# Antibody Fv variants against ribonuclease P protein component

Target, ribonuclease P protein component from Coriobacteriia: MQTIKSHQDFERVFTQGKRLNHPLIRMVICDCVSEGDPARVAFAAAKRLGNAVVRNRSKRVLREAARSCQLPIEGREIILFATPRTRSASPEEMREALQTLLRRARVAAPSARS

Starting Fv, numbered sequentially along each chain: VH: QVQLQESGPGLVKPSETLSLTCTVSGGSVNKKNVQLGWIRQPPGKGLEWIGSITLSGITEYNPSLKSRVTISVDTSKNQFSLKMNSMTAADTAVYYCARRNFRRSPNSSSGSGQDKDYWGQGTLVTVSS VL: QSALTQPPSVSGAPGQRVAISCTGSSAFLLFDFFVHWYQQLPRTAPKLLIYGNNVRASGVPDRFSGSQSGTSASLVITGLQPEDEADYFCQSNLAFGFQQVFGTGTKVTVL

The predicted pose of the binder on its target:
């Protein structure tokens, strides 16, 4: 699973992407910059969620959900953000939450025009 | 080469609405991986971000200004605009439009594939009766 | 609202090294502290120097460098030149890049 690793790419996805919210996951999704660019995903947990143990657990839960939904998605770059409820969610709840967000992202269509 | 030019009135009366337009040449406003924005600078003071808009339609505003600011894009004229209601003397400033083109990061810091940043010259807006 | 604090001024002789700090609160550390640096020459628009903490923008001399540690970032100018006399602003984002905040600004004087 390829990941977004640079600060510059992380900021680009933040500023360009469509935002979708769920009580268990927040998601930002955008198209890759150029046709043929590898799809990527990143996992983020804000410091106000807790200490390093809490944040690392939250990221691990997000990674498992991403694997279960076969992320990354071709042509897309995605950031998944933990919520206060992420670390306590079951694998099934997380998978269903992410599936819901992915469905809403496809139904809403990419914002190629505004 | 991308260029930005602000246009609009240099003088606005208190309580009236400021309307500024930024005309973009050498690049489309209707393009992915572009962020368009407005920034102001009161005379002798620092920079204050007003707001930004992206092709995906995401608009963000400075919370202190949000209730009276609107940013919009006119793709047919290759322009984007700022409206700011209820102007006061405290809003006297140089107003800049700006554009950032995002690139996917290279593995090198040599400058290849770097983001590009463009600003207009700025236009002074004075709020006075 | 959260601020990015810079020293009001720094000075150096030609050829010397100057450093400008940019310090934010924990609100800027939601994930990583992403800092951009702008140079504003007198009576001109700001120009991007450094983005993503340490990436030089196109055409920026390598005597400009940026770094970040914890809640603080630094712009360093080595080999200071007369044309470097300008105002310098850091800029970062709150709320995952949605709200932009400029630093308080630093005037660099070349002696």
């Amino acid at each position: 699973m390829q990941t977004i690793k640079s600060h510059q790419d992380f900021e680009r996805v933040f500023t360009q992407g469509k935002r979708l919210n769920h009580p268990l996951i927040r998601m930002v999704i955008c198209d890759c910059v150029s046709e043929g660019d590898p799809a990527r995903v990143a996992f983020a947990a804000a410091k106000r969620l807790g200490n390093a143990v809490v944040r690392n657990r939250s990221k691990r839960v997000l990674r498992e959900a991403a694997r279960s939904c076969q992320l990354p998605i071709e042509g897309r770059e995605i950031i998944l953000f933990a919520t206060p409820r992420t670390r306590s969610a079951s694998p099934e709840e997380m998978r269903e939450a992410l599936q819901t967000l992915l469905r809403r992202a496809r139904v809403a269509a990419p914002s190629a025009r505004s | 080469q991308v260029q930005l030019q602000e246009s609009g009135p240099g003088l606005v009366k208190p309580s009236e609405t400021l309307s500024l337009t930024c005309t973009v040449s050498g690049g489309s406003v209707n393009k992915k991986n572009v962020q368009l924005g407005w920034i102001r600078q009161p005379p002798g003071k620092g920079l204050e971000w007003i707001g930004s808009i992206t092709l995906s339609g995401i608009t963000e505003y400075n919370p202190s200004l949000k209730s009276r600011v609107t940013i919009s894009v006119d793709t047919s004229k290759n322009q984007f605009s700022l409206k700011m209601n209820s102007m006061t003397a405290a809003d006297t400033a140089v107003y800049y439009c700006a554009r950032r083109n995002f690139r996917r990061s290279p593995n090198s810091s040599s400058g290849s594939g770097q983001d590009k940043d463009y600003w207009g010259q700025g236009t002074l807006v004075t709020v006075s009766s | 609202q959260s601020a990015l604090t810079q020293p009001p001024s720094v000075s150096g002789a030609p050829g010397q090294r100057v450093a400008i700090s940019c310090t934010g609160s924990s609100a800027f550390l939601l994930f990583d502290f992403f800092v951009h640096w702008y140079q504003q020459l007198p009576r001109t628009a700001p120009k991007l120097l450094i983005y993503g903490n340490n990436v030089r923008a196109s055409g920026v001399p390598d005597r400009f460098s940026g770094s970040q540690s914890g809640t603080s970032a630094s712009l360093v100018i080595t080999g200071l030149q007369p044309e470097d006399e300008a105002d310098y602003f850091c800029q970062s984002n709150l709320a995952f890049g949605f709200q932009q905040v400029f630093g308080t600004g630093t005037k660099v004087t070349v002696l």

All structures and binding outcomes here are computed estimates, untested by experiment.

## Variant 1

With glutamate in place of VH Thr54, methionine in place of VH Leu55 and valine in place of VL Leu30, predicted binding is reduced. Originally, VH Thr54 grazes target Thr15 and Gln16, VH Leu55 makes no lasting contact, and VL Leu30 skims target Ala45 to Lys47. The variant cannot be placed reliably, leaving the loss unexplained. The starting design remains the reference.

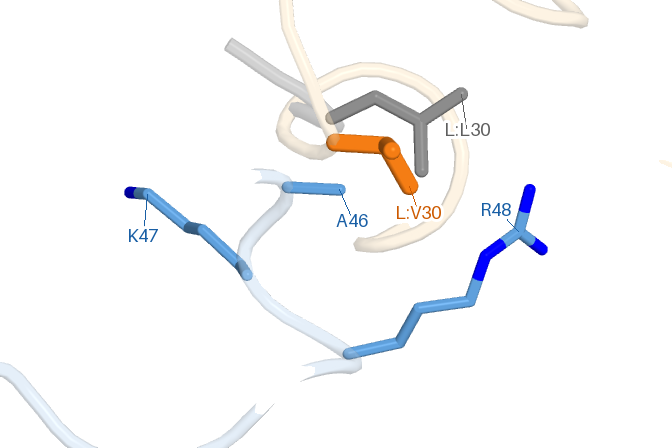
Valine (orange) in place of VL Leu30 (gray), overlaid on the earlier pose beside target Ala46, Lys47 and Arg48 (blue). These views use one predicted model apiece and draw its polar contacts as dashes; some don't hold up in repeat predictions, and the text doesn't count them.

## Variant 2

Aspartate in place of VL Leu30 and leucine in place of VL Asn93 improve predicted binding, giving a new reference. Two marginal contacts give way to packing: VL Asp30 against target Lys47, and VL Leu93 against target Phe14. An acid plausibly suits that basic loop, and leucine the aromatic ring, though their contributions cannot be separated.

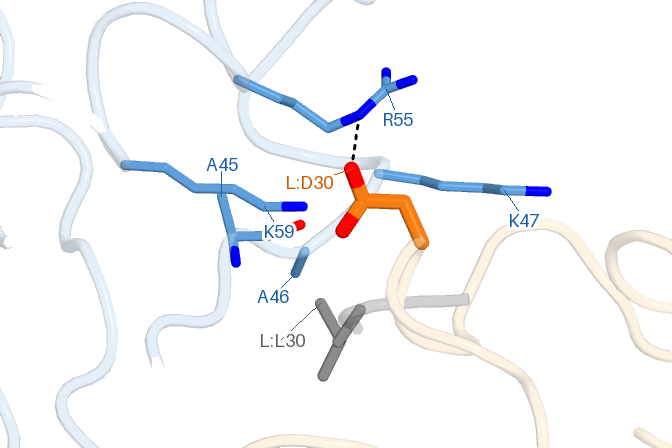
Aspartate in place of VL Leu30 near target Ala46 and Lys47, with the old binder overlaid on the new pose.

## Variant 3

Asparagine in place of VL Tyr51 and tyrosine in place of VL Phe96 leave predicted binding essentially unchanged. Framework position VL 51 loosens against target Gln8, and VL 96 leaves target Arg26 and Phe81. Neither original contact appears indispensable. The reference stays.

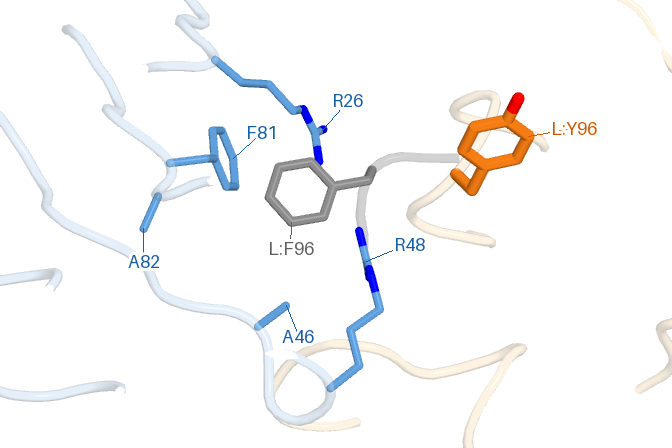
Tyrosine in place of VL Phe96, near target Arg26 and Phe81.

## Variant 4

Leucine in place of VH Phe102 and isoleucine in place of VL Phe34 make a much poorer predicted binder, which is dropped. In the reference, VH Phe102 lies against target Arg12, Thr15 and Gln16, while VL Phe34 covers target His7, Phe10 and Glu11. Smaller side chains may cover this helix less well, but no dependable pose confirms that.

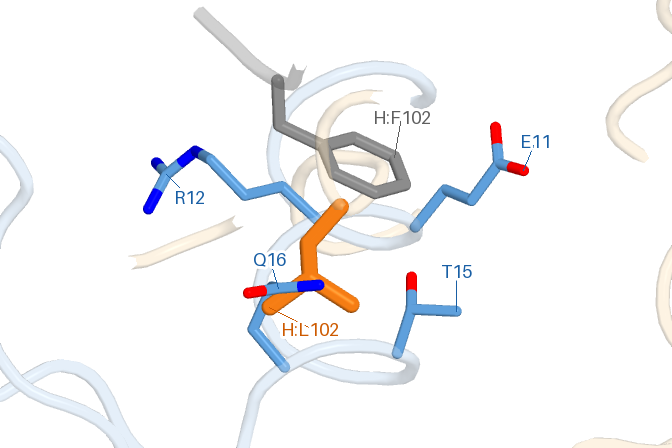
Leucine in place of VH Phe102, overlaid on the earlier pose beside target Arg12, Thr15 and Gln16.

## Variant 5

Predicted binding holds level with leucine in place of VL Phe28 and tyrosine in place of VL Asp32. VL 28 makes no stable contact either way. VL Tyr32 trades a glancing touch on target His7 for packing against Phe10, Phe14 and Phe81. The added aromatic contact brings no evident net benefit, and the reference stands.

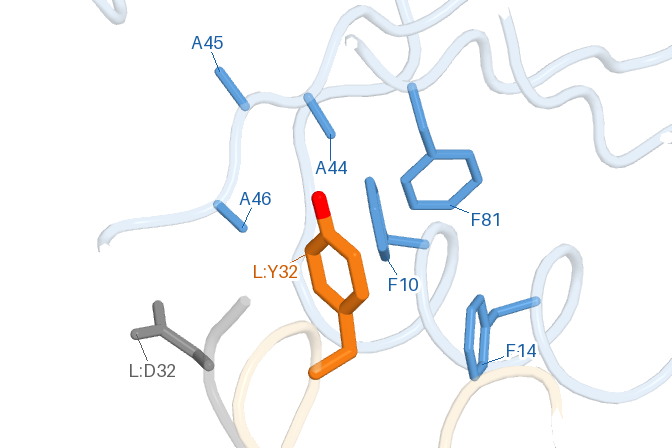
Tyrosine in place of VL Asp32 near target Phe10, Phe14 and Phe81, with the old binder overlaid on the new pose.

## Variant 6

With tyrosine in place of VH Phe102 and aspartate in place of VL Phe98, the modelled interaction gets much weaker. The reference, which is kept, rests these rings against the target helix and target Arg19, respectively. The variant's pose is uncertain, and neither change can be blamed individually.

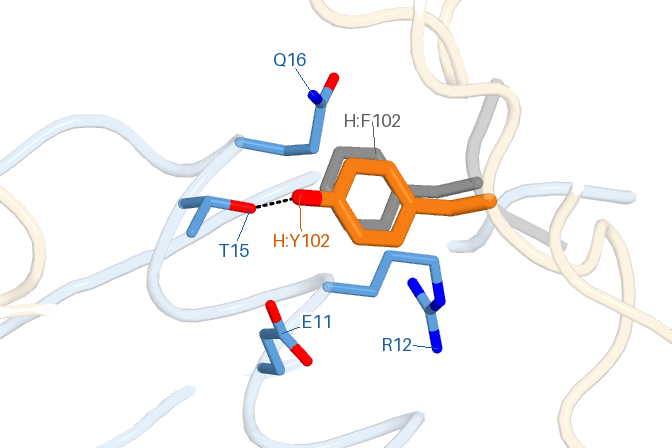
Tyrosine in place of VH Phe102, near target Glu11, Arg12 and Gln16.

## Variant 7

Isoleucine in place of VL Ala95 and glutamate in place of VL Phe96 greatly improve predicted binding and are carried forward. Unlike alanine, VL Ile95 reaches target Phe14 and Phe81, while VL 96 gives up its packing on target Arg26 and Phe81. VL Asp30 also gains a hydrogen bond to the target Arg48 backbone. Hydrophobic bulk may be better placed at VL 95 than at VL 96.

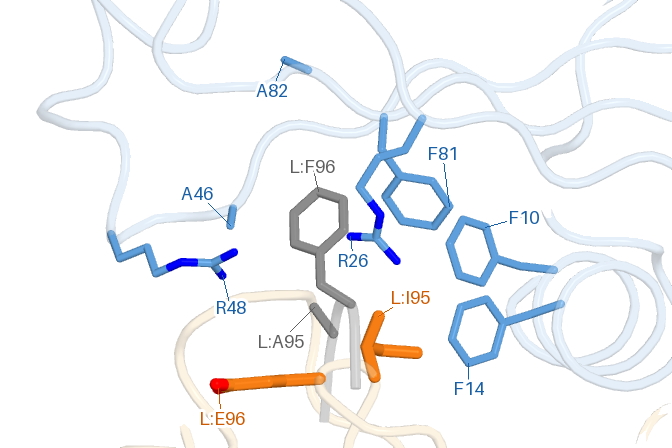
Isoleucine in place of VL Ala95 and glutamate in place of VL Phe96, near target Phe14, Arg26 and Phe81.

## Variant 8

Aspartate in place of VH Glu60, with tyrosine in place of both VH Phe102 and VL Phe31, gives a better predicted binder and the next reference. VH Asp60 keeps the salt bridge to target Arg19, and VL Tyr31 still covers target Ala44 to Ala46 and Phe81. VH Tyr102 adds a possibly helpful hydrogen bond to target Glu11, which loses its salt bridge with VH Arg100. Tolerance of this tyrosine casts suspicion on VL Asp98 in variant 6.

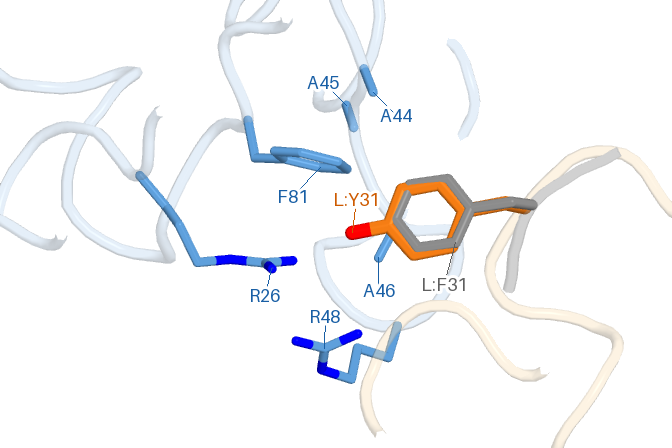
Tyrosine in place of VL Phe31, near target Ala44 to Ala46 and Phe81.

## Variant 9

Serine in place of VH Thr54 and valine in place of VH Ser105 make little difference to predicted binding. VH Val105 turns a marginal contact into packing on target Ser6, Gln8 and Asp9, plus backbone hydrogen bonds. However, VH Ser54 loosens from target Gln16, and VH Lys32 loses its salt bridge to target Asp31. These effects may cancel, and neither change is kept.

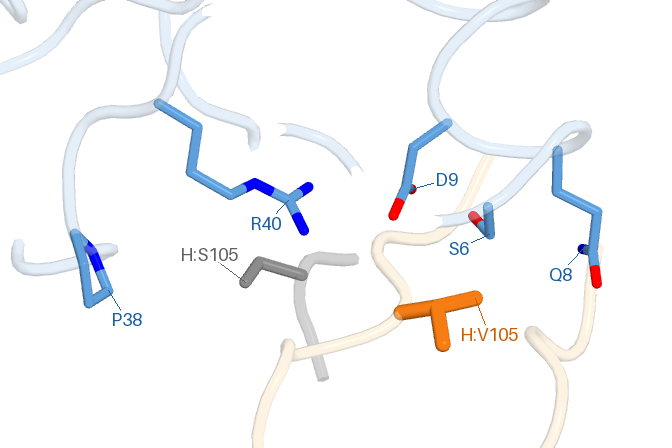
Valine in place of VH Ser105, near target Ser6, Gln8 and Asp9.

## Variant 10

Serine in place of VH Thr54, now with arginine in place of VL Gly52, is predicted to impair binding. VH Ser54 still meets target Gln16, and VL Arg52 presses on target His7 and Gln8, which glycine only grazes. VH Arg103 moves to target Gln8, abandoning bonds to Ser6 and Asp9, and VH Lys32 loses its salt bridge. The added bulk may disturb this polar network. The reference is retained.

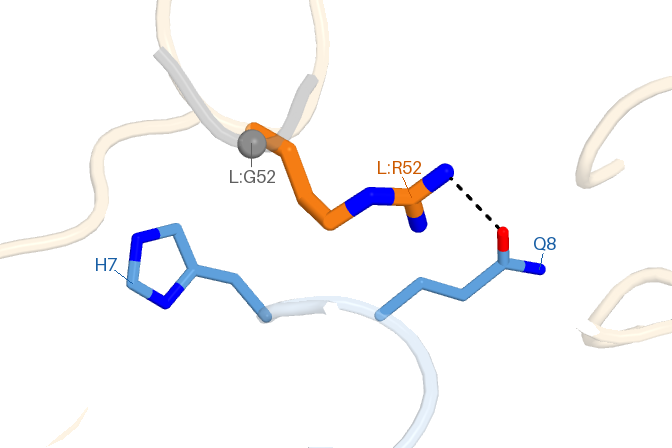
Arginine in place of VL Gly52, near target His7 and Gln8.

## Variant 11

Glutamate in place of VH Gln35, aspartate in place of VL Tyr31 and serine in place of VL Phe98 weaken the modelled interaction and are discarded. VH 35 stays peripheral, while VL Ser98 hydrogen-bonds to target Arg19. The pose shifts, and VL Asp31 pairs with target Lys59, perhaps a poor exchange for the ring's coverage of target Ala44 to Ala46 and Phe81.

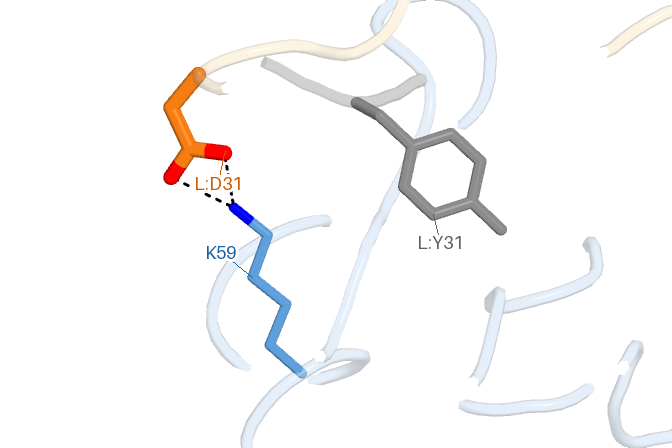
Aspartate in place of VL Tyr31 near target Lys59, with the old binder overlaid on the new pose.

## Variant 12

With arginine in place of VH Ile58 and serine in place of VL Phe98, predicted binding is about the same, so the reference stays. VH 58 exchanges packing on target Gly17 for hydrogen bonds to the Phe14 and Gly17 backbone, but brings positive charge near target Arg19. VL Ser98 retains contact with target Phe14 and Arg19, suggesting that variant 11 suffers mainly from its other changes.

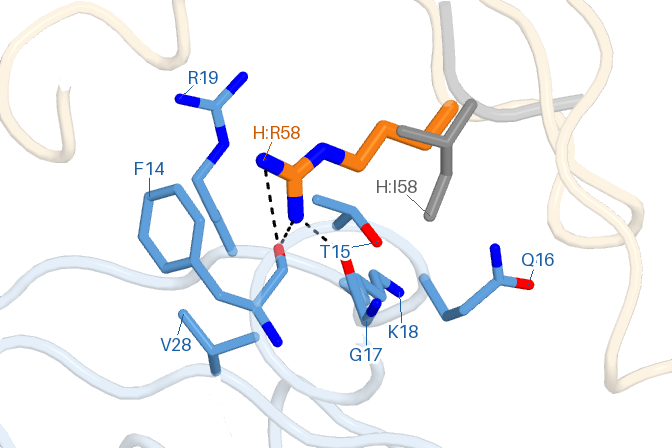
Arginine in place of VH Ile58, near target Phe14, Gly17 and Arg19.

## Variant 13

Serine in place of VH Val34 and histidine in place of VH Arg100 leave predicted binding level and are not adopted. VH 34 bonds to target Gln16 through its backbone, which serine preserves. VH Arg100 only brushes target Glu11 in the reference, so histidine's lack of contact probably costs little.

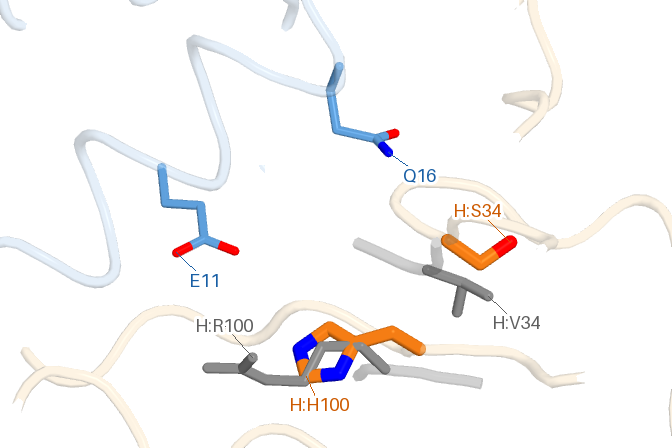
Serine in place of VH Val34 and histidine in place of VH Arg100, near target Glu11 and Gln16.

## Variant 14

Glutamate in place of VL Asp30 and valine in place of VL Tyr51 yield a comparable predicted binder. The longer acid preserves the salt bridge to target Arg48 and bonds to that loop's backbone, while valine still meets target Gln8. Both seem adequate substitutes, but the reference stands.

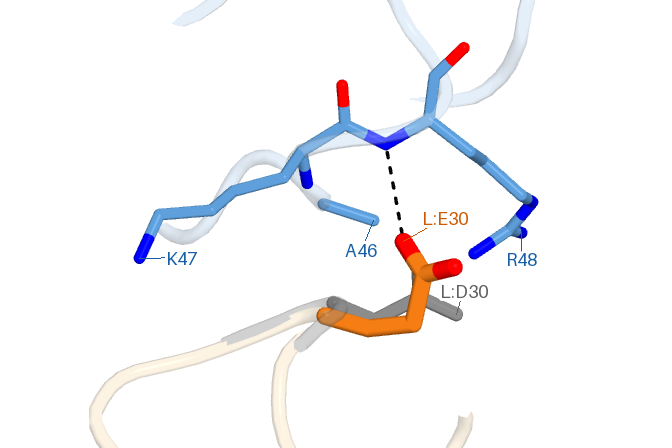
Glutamate in place of VL Asp30, near target Ala46, Lys47 and Arg48.

## Variant 15

With isoleucine in place of VH Thr54 and arginine in place of VL Asp32, the modelled interaction gets stronger, and both enter the reference. VH Ile54 maintains packing on target Gln16. Where aspartate only skims target His7, VL Arg32 hydrogen-bonds to it and to the target Lys5 and Ser6 backbone, while lying against His7 and Phe10. Arginine's reach and multiple donors plausibly help, although its effect is not isolated.

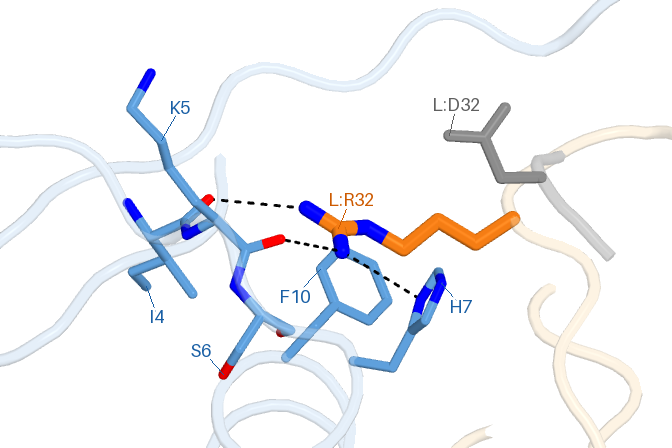
Arginine in place of VL Asp32, near target Lys5, Ser6, His7 and Phe10.

## Variant 16

Proline in place of VH Val34, isoleucine in place of VH Tyr102 and tyrosine in place of VL Asp30 sharply reduce predicted binding. In a shifted pose, proline, which lacks an amide hydrogen, loses the backbone bond to target Gln16. VH Ile102 still packs on the helix but loses the hydrogen bond to target Glu11, and VL Tyr30 leaves target Lys47 and Arg48. Any of these losses could matter. The reference is kept.

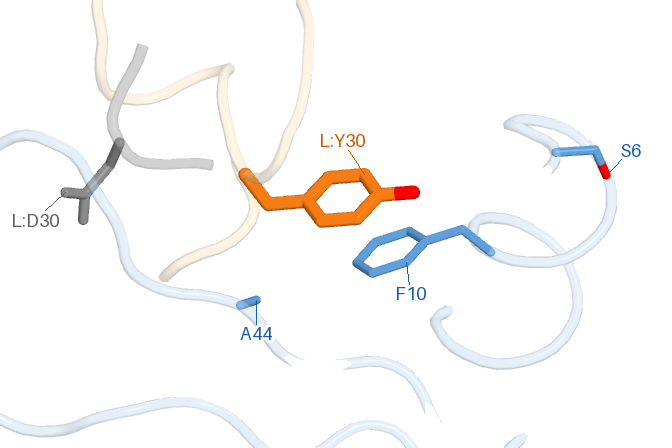
Tyrosine in place of VL Asp30 near target Phe10 and Ala44, with the old binder overlaid on the new pose.

## Variant 17

Phenylalanine in place of VL Arg32 and aspartate in place of VL Leu93 are predicted to impair binding severely, and neither is retained. The pose moves, and VL Phe32 keeps none of arginine's contacts. VL Asp93 puts negative charge beside target Glu11, where leucine packs in the reference. Lost hydrogen bonds and repulsion may both contribute.

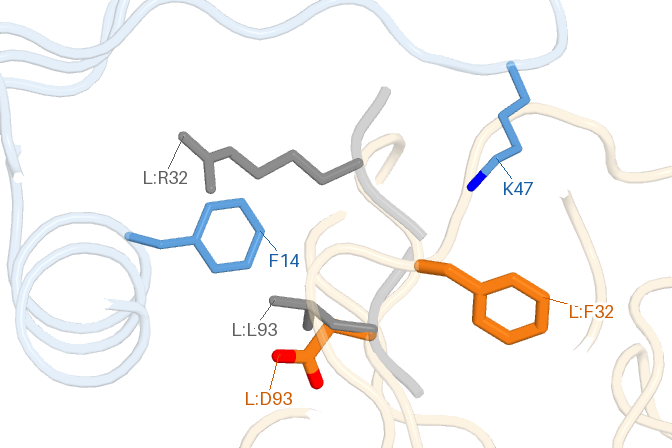
Phenylalanine in place of VL Arg32 and aspartate in place of VL Leu93, with target Phe14 and Lys47 and the old binder overlaid on the new pose.

## What the predictions favor

Variant 15 is best overall, with a confidently modelled interface and far better predicted binding than the start: VH: QVQLQESGPGLVKPSETLSLTCTVSGGSVNKKNVQLGWIRQPPGKGLEWIGSIILSGITDYNPSLKSRVTISVDTSKNQFSLKMNSMTAADTAVYYCARRNYRRSPNSSSGSGQDKDYWGQGTLVTVSS VL: QSALTQPPSVSGAPGQRVAISCTGSSAFLDYRFFVHWYQQLPRTAPKLLIYGNNVRASGVPDRFSGSQSGTSASLVITGLQPEDEADYFCQSLLIEGFQQVFGTGTKVTVL

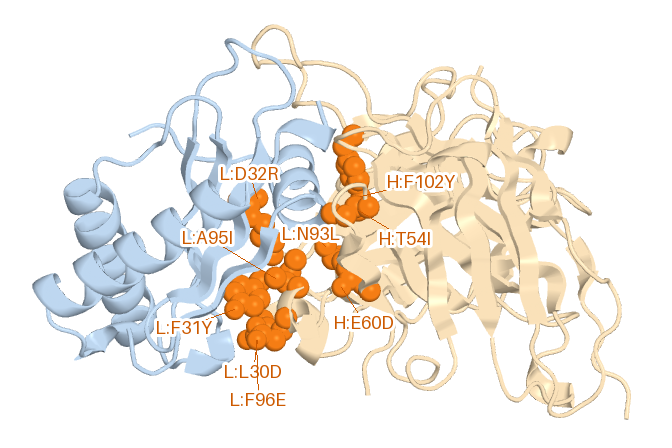
The final complex, with the target pale blue, the binder pale orange and side chains differing from the start as orange spheres.

Since changes come in groups, individual preferences are inferences. The predictions favor an acid at VL 30 for the target's Lys47–Arg48 loop, an aromatic ring at VL 31 over target Ala44 to Ala46, and arginine at VL 32 around target His7. Isoleucine suits VL 95 against target Phe14 and Phe81, alongside VL Glu96, which pairs with target Arg26 and Arg48 in the final model.

Along the target helix, they favor rings at VH 102 and VL 34, leucine at VL 93, and isoleucine at VH 54. A backbone bond from VH 34 to target Gln16 and an acid at VH 60 facing target Arg19 support these contacts.

The poorer predicted binders argue against aspartate at VL 31, 93 or 98, aliphatic replacements for the helix-facing rings, aromatics displacing VL Asp30 or Arg32, proline at VH 34, and arginine at VL 52.